# Substitutions in a minibinder against a putative pre-16S rRNA nuclease

The target was a putative pre-16S rRNA nuclease from Pseudomonadota.

Target sequence: MPEPAGTLLGIDFGLRTVGLAVGHHLTGSARPLEPIRYRDTDSLMEQLDDVLSQWRPALLVIGLPLGGDGDESDMSRRVRDFASRLAKRHDAIDIRFHDERLTSHAAAEHHASRRQQGRAKRRDAERLDSVAASLILESWMGEHP

Starting binder: SSEAKIKFYKDLADFVEAPLRKIKEELKGKLSKKEMKEFNRVANDWLLDFLEWVLKEIKKEEKKIAKAKQ

A model of the two together, with the target as the first chain:
Amino acid sequence: MPEPAGTLLGIDFGLRTVGLAVGHHLTGSARPLEPIRYRDTDSLMEQLDDVLSQWRPALLVIGLPLGGDGDESDMSRRVRDFASRLAKRHDAIDIRFHDERLTSHAAAEHHASRRQQGRAKRRDAERLDSVAASLILESWMGEHP
Amino acid sequence: SSEAKIKFYKDLADFVEAPLRKIKEELKGKLSKKEMKEFNRVANDWLLDFLEWVLKEIKKEEKKIAKAKQ
Repeated sequence: MPEPAGTLLGIDFGLRTVGLAVGHHLTGSARPLEPIRYRDTDSLMEQLDDVLSQWRPALLVIGLPLGGDGDESDMSRRVRDFASRLAKRHDAIDIRFHDERLTSHAAAEHHASRRQQGRAKRRDAERLDSVAASLILESWMGEHP
Repeated sequence: SSEAKIKFYKDLADFVEAPLRKIKEELKGKLSKKEMKEFNRVANDWLLDFLEWVLKEIKKEEKKIAKAKQ
């Protein structure tokens, strides 16, 4: 069955938390969703199944944390592995990467800060993961009107 | 029927998008860049709330169809 046109989901993949945002092409704007906390890939995929069932997005935009010269990083390889697993699980949904160097300075700073933070501050950073997802999605929509 | 209700909700979602696009075009040139950005943010909140409701209603009807096939 056709899905509502123009709805998109932004994803900020992290090793313990995935930030999420939903947006729409008509507005070029995105809204943060509750992030997913997970301990293993199966539990992450099950929680993503629920989010995808709820919003039925036509397109997923996943942030890709490339290195300074555009080279792959350890994290960007993990993002590609995540996307591959997701694509096999949900083969009808289009998945696009967005180079995080093209995203606003705030999203890039959040990612850099999160990699430096200790465990005690992780919960504050998790609330910002979905804000980062919304900035990734808005940047992508700004480049694809 | 549930199939008819699903079609109604899908048509309703499509029906709402055209006026929103027209409103944005009419406001273009009348609002500053800052004002247009705020309009888009507010419109997005409303649109996503509306679409979430539409999808919820479609899911209810799809469940009825699936149960009837058992």

All structures were predicted and all binding outcomes computed from their interfaces, not measured.

## Mutant 1

Threonine in place of Leu51, with glutamine in place of Glu52, gave a predicted gain over the starting binder, and this mutant became the current lead. Both positions lay on the binder's second helix. Gln52 kept the glutamate's hydrogen bond to target Gln54 and its packing against target Trp55, and added a bond to the Gln54 backbone. An amide can donate a hydrogen bond where a carboxylate cannot, which may explain the gain. Position 51 only grazed the target before and after, though its contribution was not isolated.

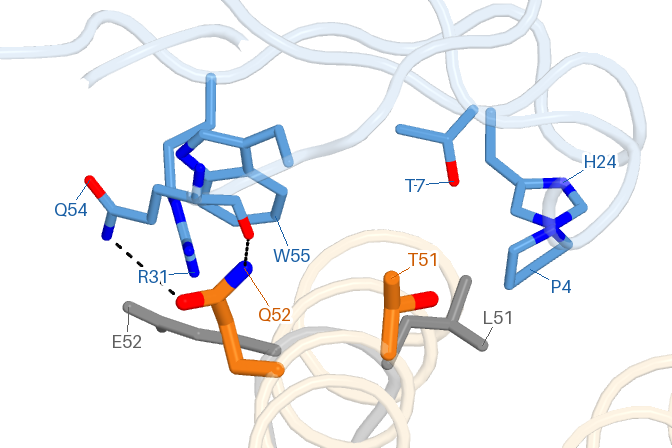
Glutamine in place of Glu52 and threonine in place of Leu51 near target Thr7, Gln54 and Trp55, with old side chains gray, new ones orange and target residues blue. Each close-up shows one of several predicted models, with close polar atoms joined by dashes; only those that persist from model to model count as bonds in the text.

## Mutant 2

Lysine in place of both Arg41 and Leu55 brought a large predicted loss against the current lead. The model could not place this binder reliably. On the second helix, Arg41 had only brushed target Ser29, whereas Leu55 had nestled against target Pro4, Trp55 and Arg56. A positive charge in that largely nonpolar contact, beside an arginine, seemed the likelier cause.

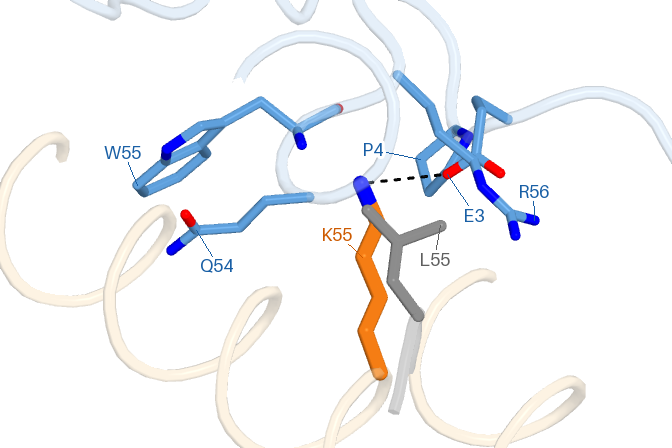
Lysine in place of Leu55, near target Pro4, Trp55 and Arg56.

## Mutant 3

With methionine in place of Lys24 and arginine in place of Gln52, the binder ranked lower. On the first helix, Met24 traded a hydrogen bond to the backbone of target Leu26 for packing against Leu26 and Thr27. Arg52 still lay against target Trp55 but no longer bonded to Gln54. Packing apparently did not make up for the lost hydrogen bonds, though either substitution could have been responsible.

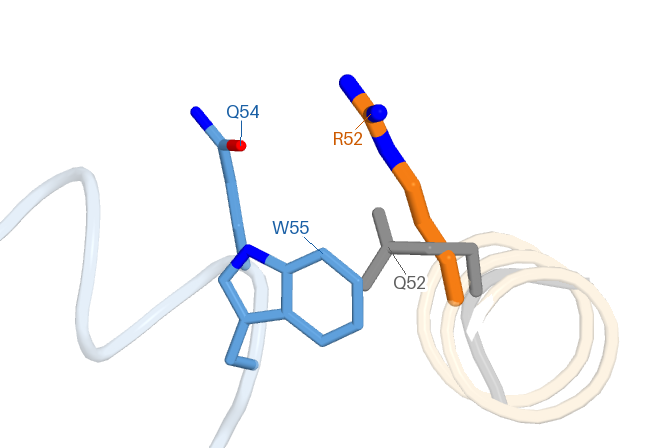
Arginine in place of Gln52, beside target Gln54 and Trp55.

## Mutant 4

Alanine in place of Leu48, together with arginine in place of Gln52, was predicted to diminish binding greatly. No dependable bound arrangement emerged. Leu48, midway along the second helix, had rested on target Val22, Arg31 and Trp55, and a methyl group probably could not fill that space. Arg52 had accompanied a smaller loss in mutant 3, which also pointed toward the missing leucine.

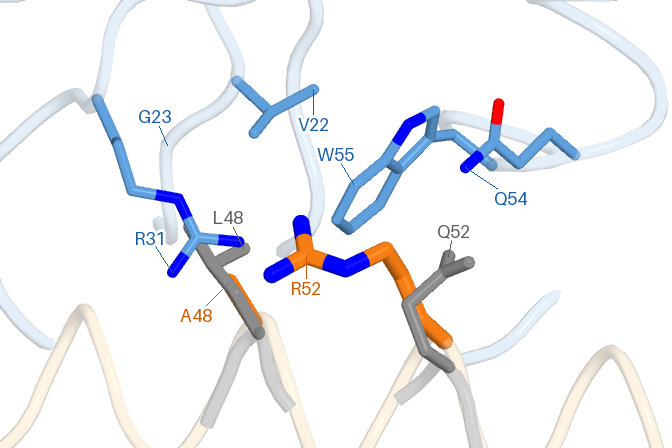
Alanine in place of Leu48 and arginine in place of Gln52, overlaid on the earlier design's pose near target Val22, Arg31, Gln54 and Trp55.

## Mutant 5

The mutant carrying phenylalanine in place of Leu55 and leucine in place of Lys59 ranked far lower. Phe55 kept contact with target Trp55 and Arg56 but lost Pro4. One helical turn along, Lys59 had bonded to the backbone of target Ser53 and lain against Arg56; leucine, with no polar tip, only skimmed Arg56. Binder Gln52 also lost its bond to the target backbone, so the pair may have unsettled this whole stretch.

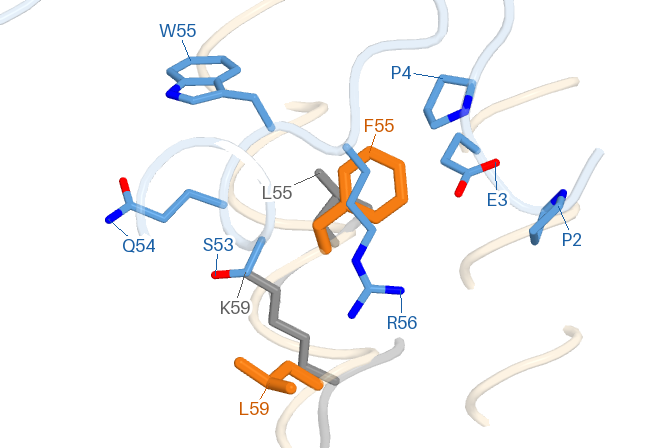
Phenylalanine in place of Leu55 and leucine in place of Lys59, with target Pro4, Ser53, Trp55 and Arg56.

## Mutant 6

Glutamate in place of both Asn40 and Gln52 made the design less likely to bind, by the model. Early in the second helix, Asn40's packing against target Thr27 dwindled to a glancing contact. Restoring Glu52 removed the bond to the backbone of target Gln54, and binder Lys59 slipped from the target's Ser53 backbone to its side chain. This reversal supported a role for glutamine in mutant 1, although Glu40 may have shared the blame here.

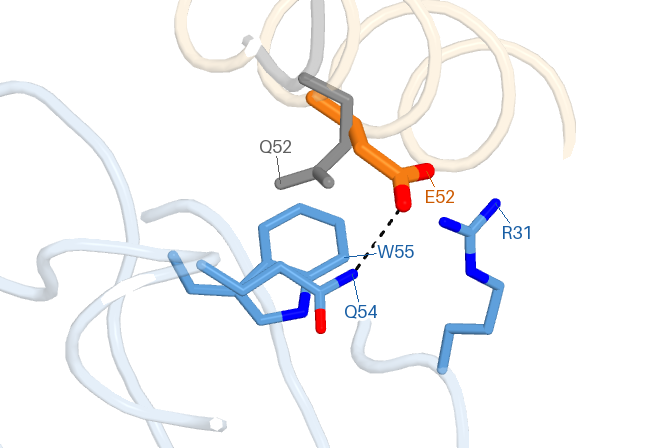
Glutamate in place of Gln52, near target Arg31, Gln54 and Trp55.

## Mutant 7

Phenylalanine in place of Asn44, paired with glutamate in place of Gln52, produced a large predicted loss. From the second helix, Asn44 had hydrogen-bonded to target Thr27 and the backbones of His24 and Ser29. The phenyl ring merely leaned on Thr27. Glu52 again lacked the backbone bond, binder Asp45 lost its salt bridge to target Arg31, and binder Leu48 left target Trp55. The bulky ring plausibly displaced the helix from a closely fitting polar site.

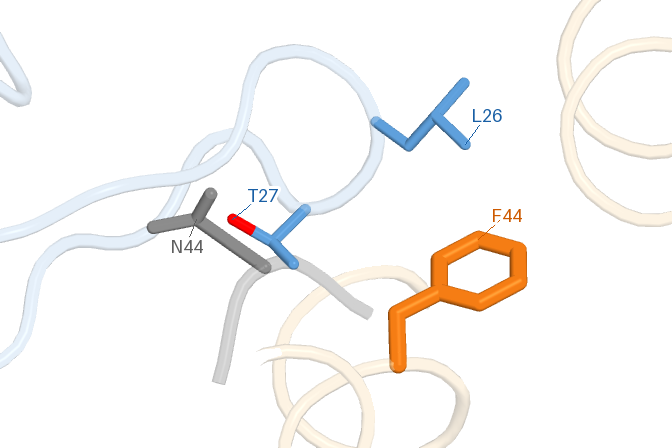
Phenylalanine in place of Asn44 near target Leu26 and Thr27, with the old binder overlaid on the new pose.

## Mutant 8

Arginine in place of Ala13 and lysine in place of Asn40 left predicted binding essentially unchanged, and neither was kept. On the first helix, Arg13 gave up alanine's contact with target Pro4, while nearby binder Glu17 gained a hydrogen bond to target His24. Lys40 sat against target Thr27 as asparagine had, suggesting that this contact did not require an amide.

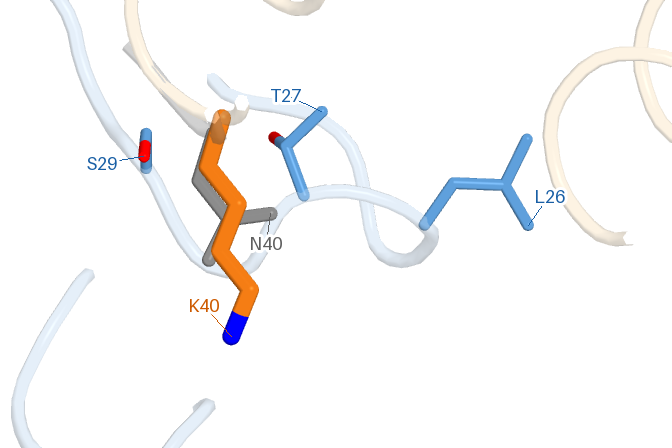
Lysine in place of Asn40, beside target Leu26, Thr27 and Ser29.

## Mutant 9

A binder with aspartate in place of Glu17 and methionine in place of Asn44 was predicted to bind worse. The shorter Asp17 still reached target Leu26 but lost the packing with His24 and the hydrogen bond to His25. Met44 spread over target Thr27, Ser29 and Ala30 without any of asparagine's hydrogen bonds. As with phenylalanine, a nonpolar side chain seemed poorly suited to this site, though its effect was not isolated.

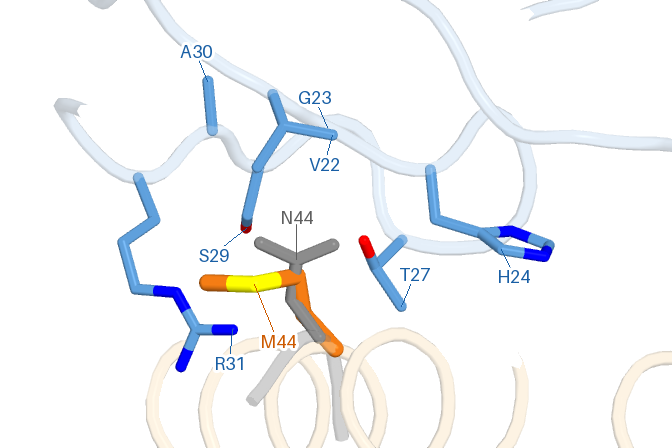
Methionine in place of Asn44, near target His24, Thr27, Ser29 and Ala30.

## Mutant 10

With asparagine in place of Asp14 and valine in place of Thr51, the mutant ranked about level with the current lead and was set aside. Asn14, on the first helix, picked up a faint contact with target Ala5. Val51 grazed target Thr7 just as the similarly shaped threonine had, so the hydroxyl at position 51 probably mattered little.

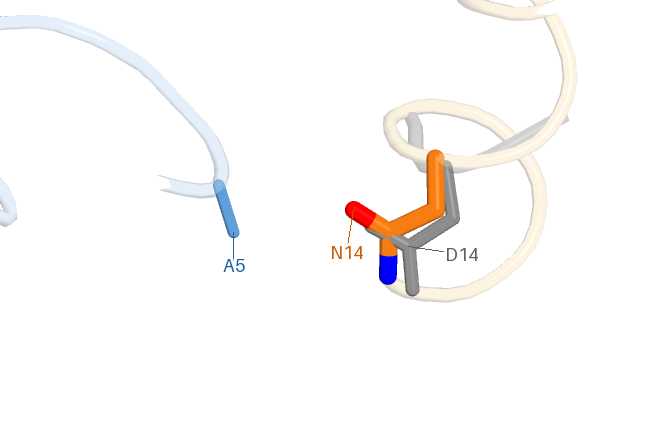
Asparagine in place of Asp14, near target Ala5.

## Mutant 11

Arginine in place of Ala43 and tyrosine in place of Leu55 made binding far less likely, by the model. The complex was too uncertain for new contacts to be read. Ala43, on the second helix, had scarcely met target Thr27, so suspicion fell mainly on position 55. Lysine, phenylalanine and tyrosine there had all accompanied large losses, suggesting that the surface by target Trp55 suited a compact aliphatic group.

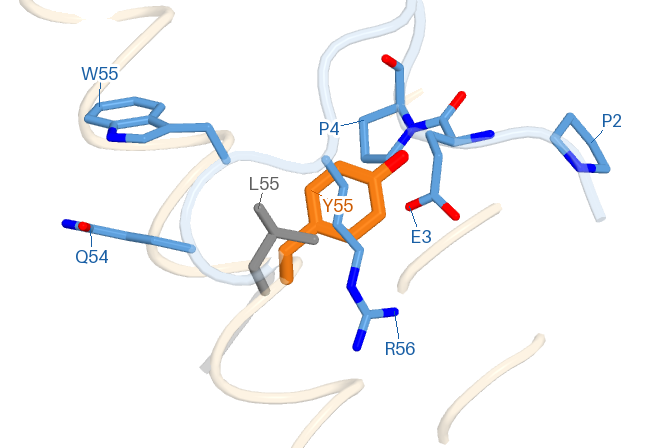
Tyrosine in place of Leu55, overlaid on the earlier design's pose near target Pro4, Trp55 and Arg56.

## Mutant 12

Tryptophan in place of Leu20, with tyrosine in place of Lys59, gave no clear predicted change, and the current lead stood. Despite its size, Trp20 on the first helix remained marginal to target Leu26. Tyr59 preserved the bond to the target's Ser53 backbone and the packing against Arg56, and added hydrogen bonds to both side chains. A long residue with a polar tip apparently could stand in for lysine, but the extra bonds brought no evident benefit.

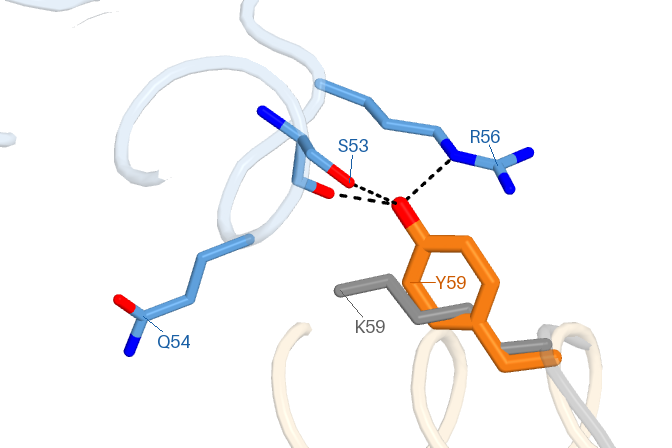
Tyrosine in place of Lys59, beside target Ser53, Gln54 and Arg56.

## Mutant 13

Valine in place of Glu17 and glycine in place of Pro19 were together predicted to boost binding, and both entered the current lead. Val17 exchanged glutamate's contacts with target His24, His25 and Leu26 for nonpolar packing against Ala5, and binder Asn44 lost its bond to the target's His24 backbone. Position 19 made no lasting contact in either form. The contacts did not clearly explain the gain; removing a proline may have let the first helix settle differently.

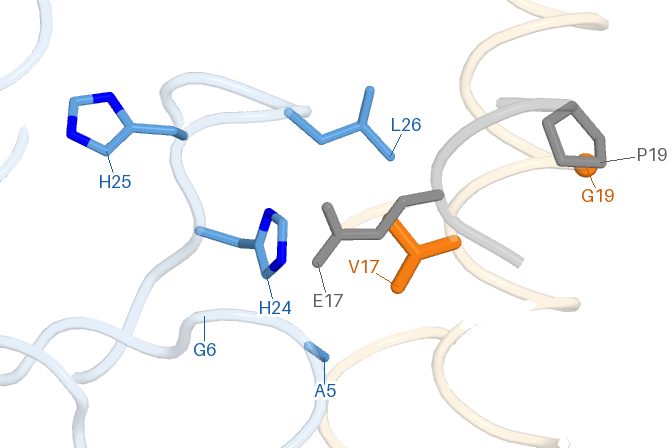
Valine in place of Glu17 and glycine in place of Pro19, with target Ala5, His24, His25 and Leu26.

## Mutant 14

Serine in place of Asp45, combined with leucine in place of Lys59, ranked far below the current lead. In that lead's model, Asp45 only brushed target Arg31, and Lys59 only brushed target Ser53 and Arg56. The replacements kept faint contacts with the arginines, so the visible changes hardly accounted for the drop. Losing a negative charge near Arg31 may have mattered, and Leu59 had also accompanied the large loss in mutant 5.

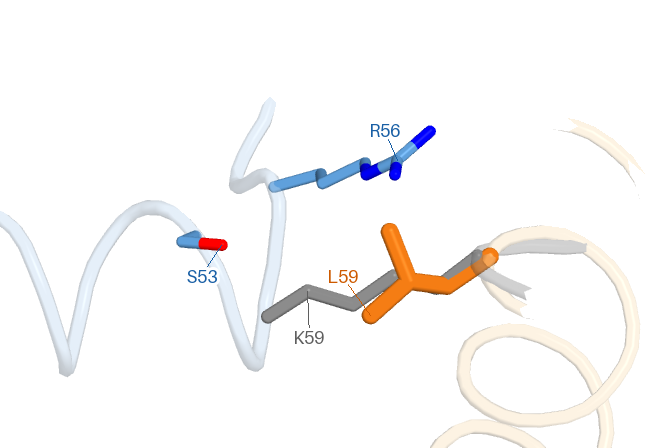
Leucine in place of Lys59, near target Ser53 and Arg56.

## Mutant 15

Given lysine in place of Arg21 and threonine in place of Asn44, the design was predicted to bind better and became the current lead. Lys21, on the first helix, rested against target Leu26 as arginine had. Thr44 kept the hydrogen bond to target Thr27 and the packing with Ser29, but gave up the bond to the Ser29 backbone. Nearby, the backbone of binder Asp45 gained a bond to target Arg31, and binder Leu48 reached target Gly23. A short polar residue may have let the helix sit closer, although Lys21 could have contributed.

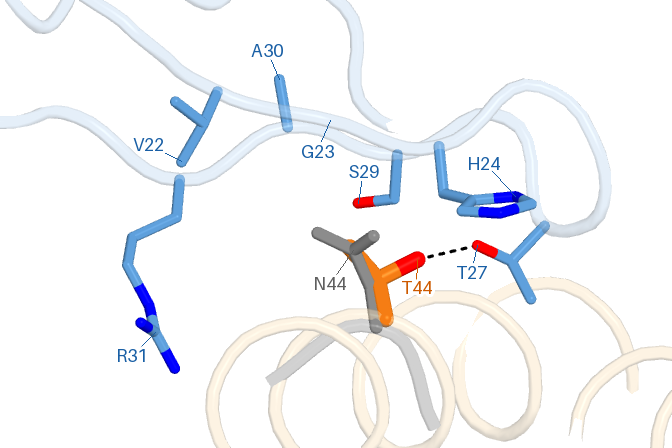
Threonine in place of Asn44, near target Gly23, Thr27, Ser29 and Arg31.

## Mutant 16

Isoleucine in place of Gln52 and serine in place of Glu62 led to a large predicted loss. Ile52 still packed against target Gln54 and Trp55, but its side chain could form no hydrogen bonds. Late in the second helix, Ser62 forfeited the salt bridge to target Arg56. Between them, binder Leu55 lost its packing with Arg56 and binder Lys59 its bond to the target's Ser53 backbone. Removing both polar anchors probably loosened this end of the helix.

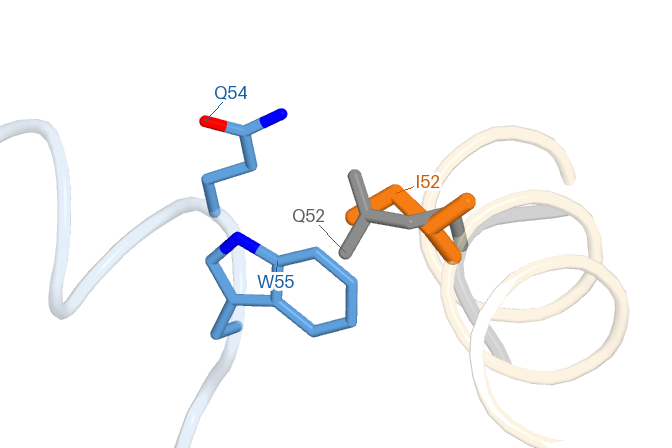
Isoleucine in place of Gln52, beside target Gln54 and Trp55.

## The final design and what the predictions favored

Mutant 15 was the best design overall, ranking far higher than the start with a confidently predicted interface. It carried Val17, Gly19, Lys21, Thr44, Thr51 and Gln52.

Final binder: SSEAKIKFYKDLADFVVAGLKKIKEELKGKLSKKEMKEFNRVATDWLLDFTQWVLKEIKKEEKKIAKAKQ

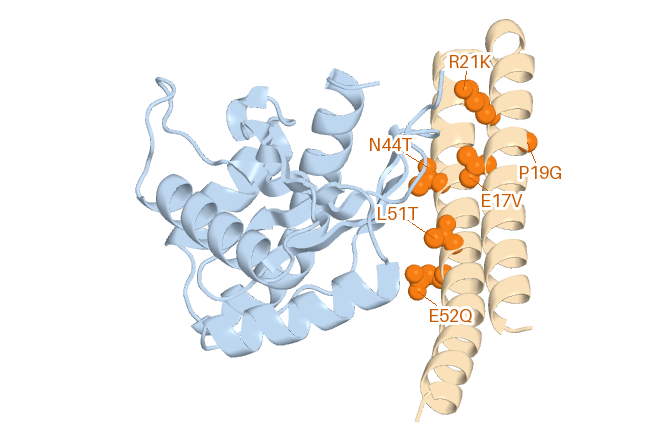
The whole final complex, with the target pale blue, the binder pale orange and side chains that differ from the start as orange spheres.

Because substitutions came in pairs, preferences at single positions remained inferences. The predictions favored a second helix with leucines at 48 and 55, covering the target surface around Val22, Gly23 and Trp55. Around them they favored a small hydrogen-bonding residue at 44 for target Thr27, glutamine at 52 for target Gln54, and lysine or tyrosine at 59 for target Ser53. Acidic residues at 45 and 49 paired with target Arg31, and another at 62 with target Arg56. On the first helix, positions 20, 21 and 24 held target Leu26, and Val17 with Gly19 was preferred to the original pair.

The predictions disfavored designs that shrank binder Leu48, put lysine or an aromatic ring at 55, placed large nonpolar groups at 44, replaced Gln52, put leucine at 59, or exchanged the acids at 45 or 62 for serine.